# Nanobody mutations against Abitram

The target was the protein Abitram from Neoptera.

Target sequence: MKRNIVKIEDSFDRVEEYPSVTERYYKRYYYKSGDSACPDHCVLLHSNRICLITLSPSHPLIKNKKNVSKLDFQVSDKLDRLENKVVGKAKKGGQYIQPDSVLCFAECEDGEKYPVFGCISGKLIEINELLIDDCNLMWKKPETEGYIAIILPSKKDFDWKSQNLINSDAYEKIVQSSQS

Starting nanobody, numbered sequentially along the chain: QVQLQESGGGLVQPGGSLRLSCAASGLSFYIPEMGWFRQAPGKEREFVAMIDSVDDGTDYADSVKGRFTISRDNGKNTVYLQMDSLKPEDTAVYYCAAEYIDLKQVGSLEDYESWGQGTQVTVSS

Backbone model:
């Protein structure tokens, strides 16, 4: 909370054209795992401090439109991300996430299995339950209905640089050079 | 829709202590941080203290550092303001405030905010 309460319409630029909801209210940043074999993710940062975890456009699921048969949220013997409960309000029920924490595994029809990472440090607020019924939303509509998770960083850690994320301009250059 | 309910105000002598409480209620919401503001007669509302719900980080106005302590209850949406070494200039109506996230409208365009009704603190001999 700021020292003065500010209305949300005062916190973002007005544009003449009507950009997408994501462009108007979220800033895009990108996560690269320490394991270069793992695909990239996109983190959408909202001014109200929520962060949406989704796939990068360079992710094989998006690029190749791969059919996902199952999302497995049982990420270890004792940890099921679907049993994450934020009981009531501002709670101890939420799981704490590190950037390399696995949120789920996306199991494709071709046998390939992709880990989905937390990308940032923070509290796991919610797994997108729409993906239980239709897991292919995660690549069909990654920035809208197909976001994977909501993570809330602390106020101190709500900074893309401190979270070691990559901004859009730098990421585009990385992707372009990899395609060469 | 988040509702905030303060309690714990009253009359106290200089050097005394009070503990304010604020309970948040509602459905399907999350509060990244909660805080306290105060307003003395004829003055603008001013920041007092806040606590972050993720890492319990705190922040205080310079005028209350070392005397006031904000905390929150584990497993509840309740914050407390412990006010020690109270001075006449601490006399004010104290408001609990929060900006909150409606978990069913995570992509919403609107900042949601809530304020309590205020609780009077009077420090007088």

All structures and effects on binding came from computational prediction, not measurement.

## V54M

With V54M, the nanobody was predicted to bind much more loosely. V54 in CDR2 had rested against the target's L152, P153 and S154, and the mutant had no reliable pose. This spot probably suited compact valine better than long, flexible methionine.

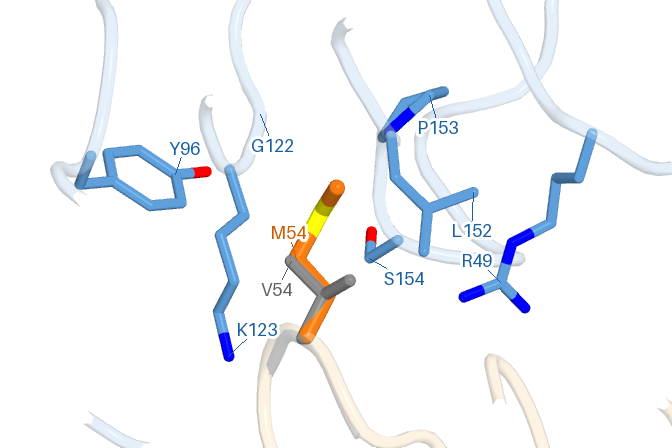
V54M overlaid on the earlier pose near target L152, P153 and S154, with the old side chain gray, the new one orange and target residues blue. Each close-up shows one of several predicted models, with close polar atoms joined by dashes; only those that persist from model to model count as bonds in the text.

## D59E, A97V and V106T

Once D59E, A97V and V106T were introduced, the modelled interaction weakened sharply. D59 had lacked a steady partner, A97 had touched the target's M1, and V106 had met target I150 and made a backbone hydrogen bond to target Y26. Threonine brought a hydroxyl to a nonpolar contact, but no single mutation could be blamed.

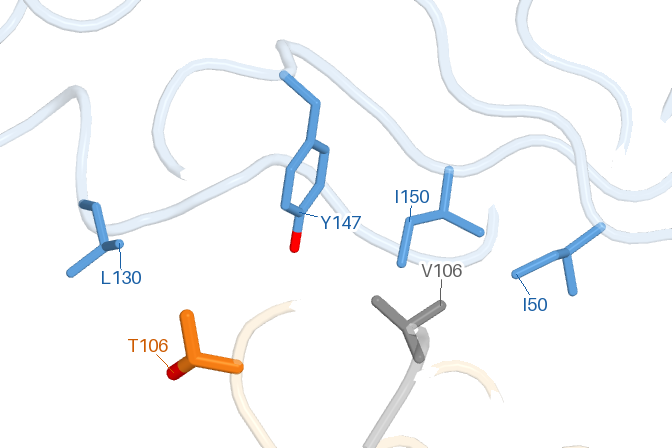
V106T overlaid on the earlier pose near target I50, Y147 and I150.

## E99I, D111F and E113Y

E99I, D111F and E113Y together would probably have compromised binding severely. These CDR3 acids had grazed the target's M1, grazed its N48 and packed against its I5, respectively. Replacing all three with larger or more hydrophobic residues left no dependable pose, which those few contacts did not explain.

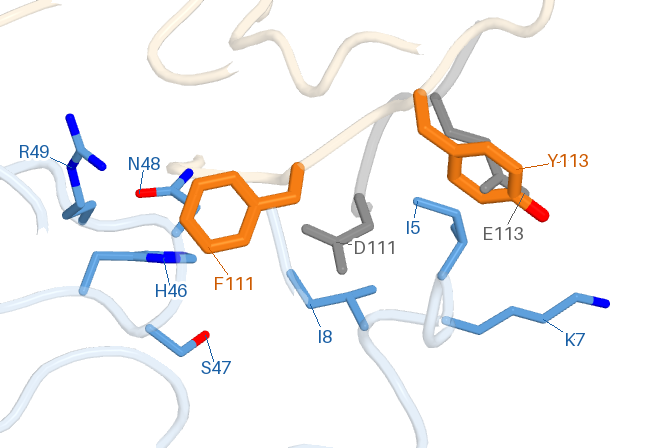
E113Y and D111F overlaid on the earlier pose near target I5 and N48.

## D52E

D52E made the predicted binding far worse. In CDR2, D52 had formed a salt bridge with the target's R49, touched its S154 and hydrogen-bonded to its K155 backbone. Glutamate kept the charge but added a carbon and yielded no credible pose, suggesting that the carboxylate's exact placement mattered.

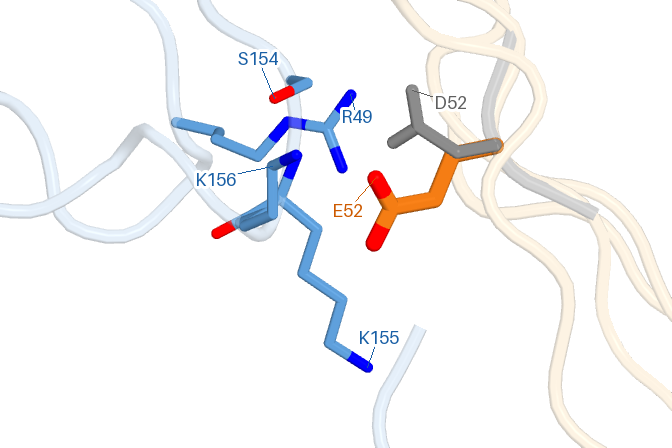
D52E overlaid on the earlier pose near target R49, S154 and K155.

## V54W, L103R and V106F

The computed grip of the V54W, L103R and V106F mutant loosened greatly. Aromatic rings replaced the valines against the target's L152–S154 and I150, while L103 had only brushed its I125 and E126. No pose was well defined. Crowding at 54 would fit the V54M result, though the other mutations could have contributed.

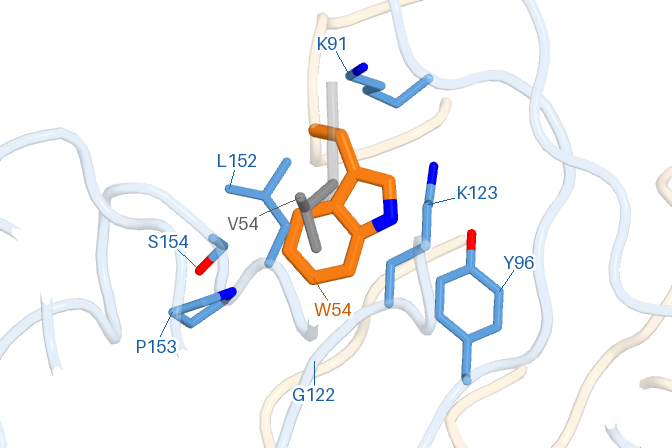
V54W near target K123, L152, P153 and S154.

## I101F, G107L and L109G

Put simply, I101F, G107L and L109G made the nanobody stick far more tightly in the prediction. Within CDR3, F101 kept isoleucine's contact with the target's I50. L107 packed against target T144 and Y147, where glycine had only skimmed Y26. Position 109 traded packing on target Y25 for a backbone hydrogen bond to H46.

The nanobody's Y30 and L103 also reached target V87. Relocating hydrophobic bulk may have seated the loop better, although the mutations were not separated. This mutant became the working design.

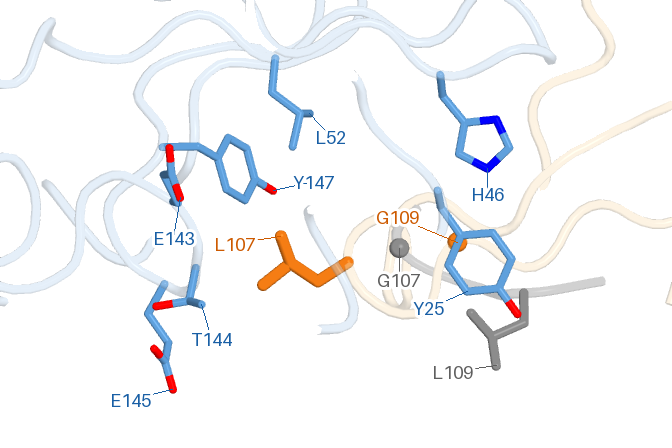
G107L and L109G near target Y25, H46, T144 and Y147.

## F29W, Y30M and P32W

Carrying F29W, Y30M and P32W, the nanobody was expected to bind much more loosely. In CDR1, F29 had been peripheral, but Y30 had covered the target's V86, V87, I125 and L152. P32 had touched target L152 and hydrogen-bonded through its backbone to R49. Losing tyrosine's broad face or adding two bulky rings could explain why the pose became uncertain.

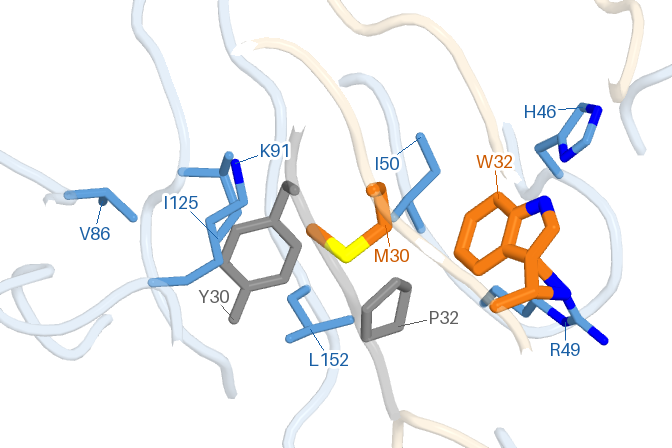
Y30M and P32W near target R49, V86, I125 and L152.

## P32R and D111S

After P32R and D111S were introduced, the predicted interaction strengthened. R32 gave up proline's contacts, hydrogen-bonded to the target's N48 backbone and lay against its R49 despite their like charges. S111 only grazed target N48, where aspartate had packed.

The pose shifted, bringing F101 onto target N48 and L152, and L103 onto V86. These gains apparently outweighed the loss of Y30's contact with target V87 and of the hydrogen bonds from D52 to K155 and D55 to S154. Both mutations entered the working design.

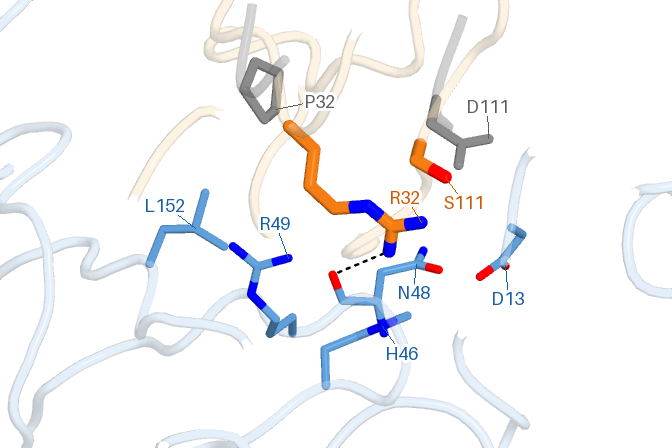
P32R and D111S near target N48, R49 and L152.

## D55T, L107Y and G109S

Adding D55T, L107Y and G109S would probably have impaired binding heavily. D55 had touched the target's S154, L107 had met its T144 and Y147, and the G109 backbone had by then bonded to its N48. Removing a charge and enlarging two CDR3 residues left the placement unresolved and the cause unclear.

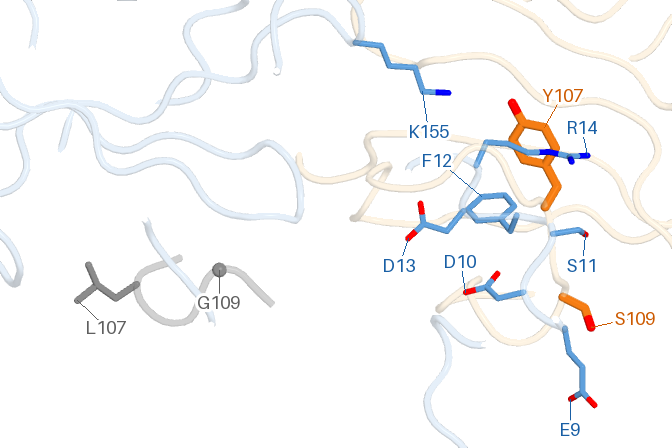
L107Y and G109S overlaid on the earlier pose, with target F12, D13 and R14 drawn.

## Y30R, E33Y and E99D

Y30R, E33Y and E99D made computed binding much worse. E33 and E99 had only brushed the target's K155 and N48, whereas Y30 had packed on its I125 and L152. A charge on that nonpolar surface was a plausible but unproven reason that no trustworthy pose emerged.

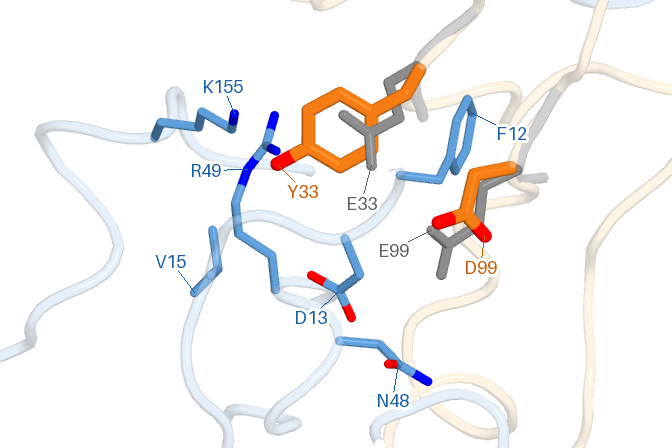
E33Y and E99D overlaid on the earlier pose near target N48, R49 and K155.

## F29D, D52M and S108Y

The predicted grip of the F29D, D52M and S108Y mutant slackened drastically. F29 had been marginal, S108's backbone had bonded to the target's H46, and D52 had paired with its R49. Methionine could not form that salt bridge, which perhaps contributed to the lack of a settled pose.

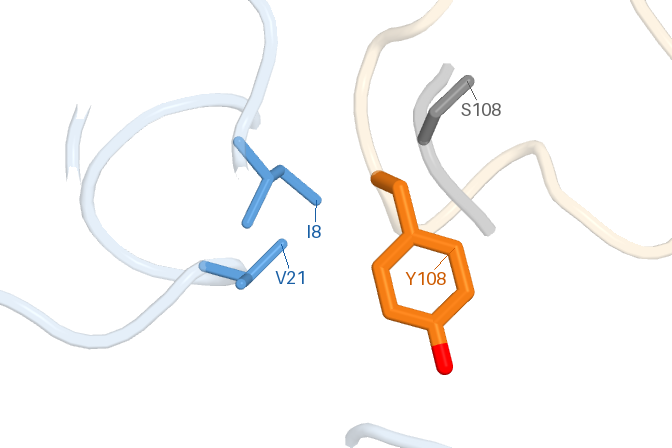
S108Y with target I8 and V21.

## F101L and S111R

In short, F101L and S111R made the nanobody stick less tightly in the model. L101 kept the target's I50 but lost phenylalanine's contacts with N48 and L152. R111 reached target K2 and N48, and the shifted pose added contacts for E33 and D52. These seemingly did not make up for the broad aromatic ring, though arginine may have carried its own cost.

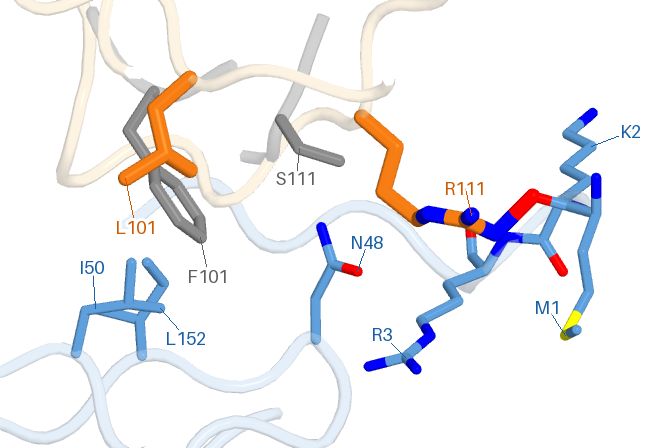
F101L and S111R near target K2, N48, I50 and L152.

## G35W and L107Y

With G35W and L107Y, the nanobody was predicted to bind far more loosely, and its pose was indeterminate. G35 had no steady target contact, so tryptophan there may have disturbed the nanobody itself. Tyrosine also enlarged the residue facing the target's T144 and Y147.

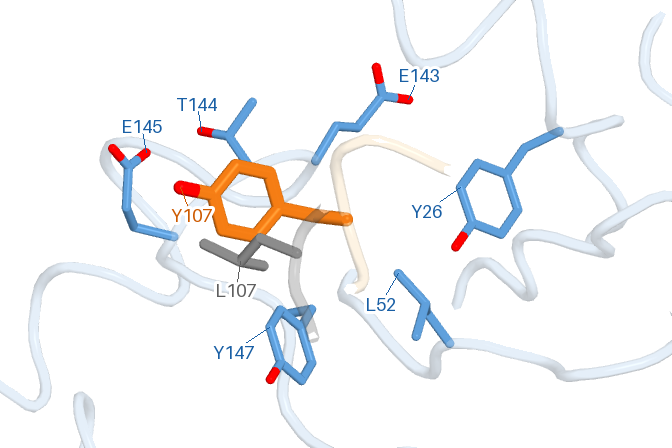
L107Y near target L52, T144 and Y147.

## G109L

Once G109L was introduced, the computed interaction weakened greatly. Leucine kept the backbone hydrogen bond to the target's N48 and added packing on its I50, L52 and I150, so the contacts did not explain the loss. The loop may have needed glycine's small size or backbone freedom.

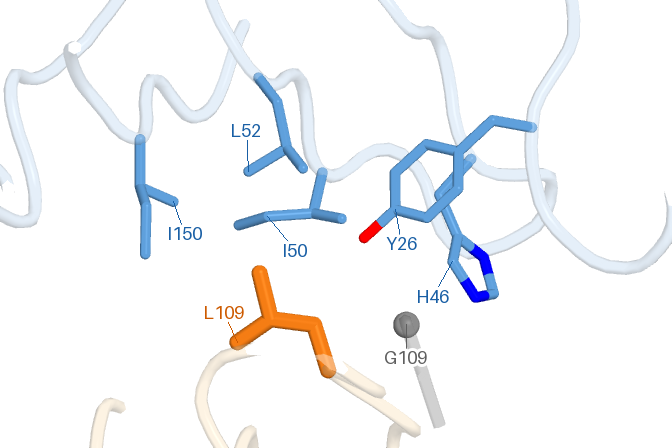
G109L near target I50, L52 and I150.

## L107Y

L107Y alone would probably have compromised binding badly. Tyrosine still met the target's T144 and Y147, but the pose moved. V106 gained target L52, while V54 lost K123, F101 lost L152 and S108 lost its bond to H46. The larger ring seemed to displace its neighbours, and could also have hurt both earlier mutants containing it.

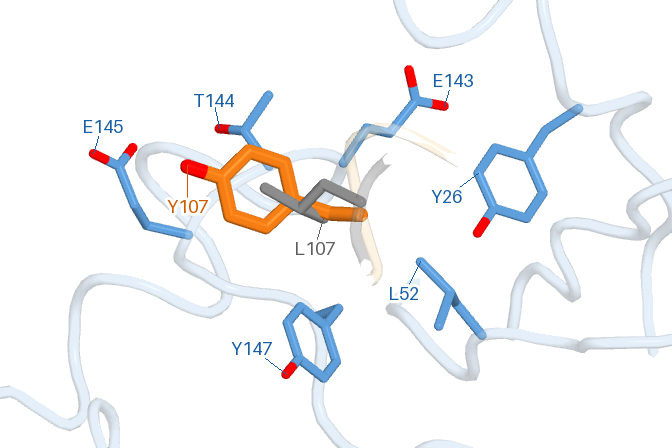
L107Y near target Y26, T144 and Y147.

## E33D

E33D made the predicted binding better. This CDR1 acid went from brushing the target's K155 to brushing its R49, and in the shifted pose D55 regained its hydrogen bond to target S154. The shorter side chain's benefit was probably indirect. E33D joined the working design.

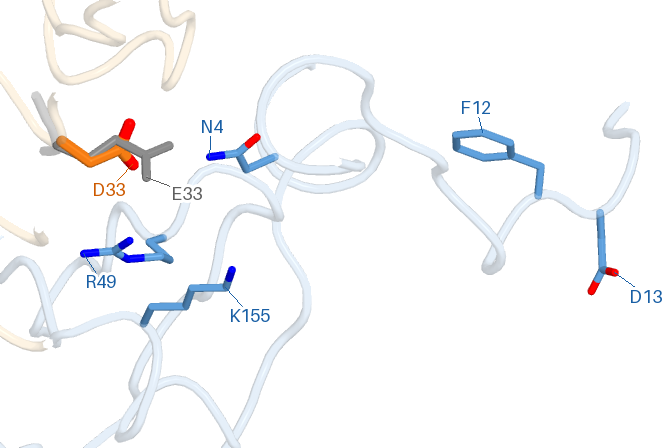
E33D near target R49 and K155.

## Y30D and V106W

The modelled grip of the Y30D and V106W mutant loosened substantially. Y30 had covered the target's V86, I125 and L152, whereas aspartate just grazed I125. Position 106 moved from target I50 to L52 as the pose shifted. Lost hydrophobic cover and added bulk were both plausible causes.

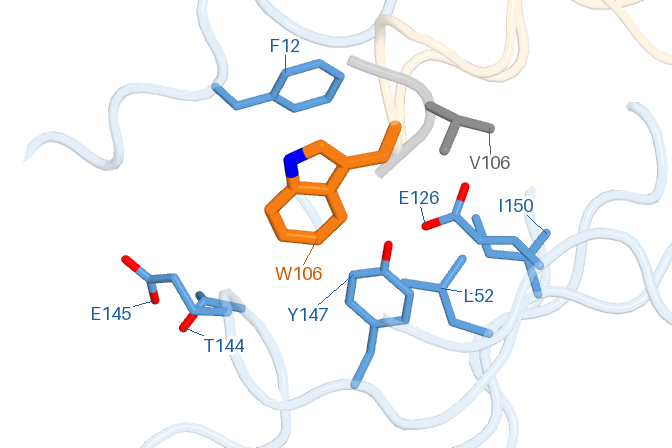
V106W near target L52, Y147 and I150.

## The final design and what Abitram favored

The best design carried P32R, E33D, I101F, G107L, L109G and D111S. It had a confidently modelled interface and was predicted to bind far better than the start.

Final sequence: QVQLQESGGGLVQPGGSLRLSCAASGLSFYIRDMGWFRQAPGKEREFVAMIDSVDDGTDYADSVKGRFTISRDNGKNTVYLQMDSLKPEDTAVYYCAAEYFDLKQVLSGESYESWGQGTQVTVSS

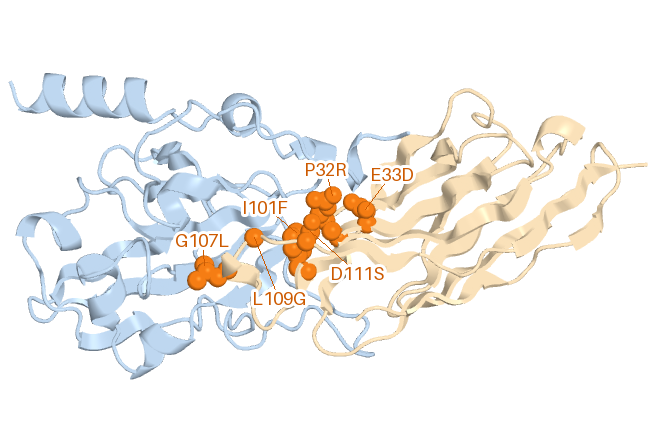
The final complex, with the target pale blue, the nanobody pale orange and side chains differing from the start as orange spheres.

The predictions favored hydrophobic cover for the target's strands and adjoining loops. Aromatic Y30 and F101 shared target L152, with Y30 also on V86 and I125, and F101 on I50. Aliphatic residues covered the rest: V54 on target L152–S154, L103 on V86 and V87, V106 on I50, and L107 on L52 and Y147.

They also favored short acids facing the target's basic residues, with D52 paired to R49 and D55 to K156 and S154. Aspartate outperformed glutamate at both 33 and 52. Target N48 was held by R32's hydrogen bond to its backbone and by the backbone of G109.

The clearest things to avoid were single enlargements: methionine at 54, glutamate at 52, tyrosine at 107 and leucine at 109. Every replacement of Y30 or V106 also lowered predicted binding, though always alongside other mutations. Overall, the predictions favored closely fitting side chains over added bulk, even when that bulk made new contacts.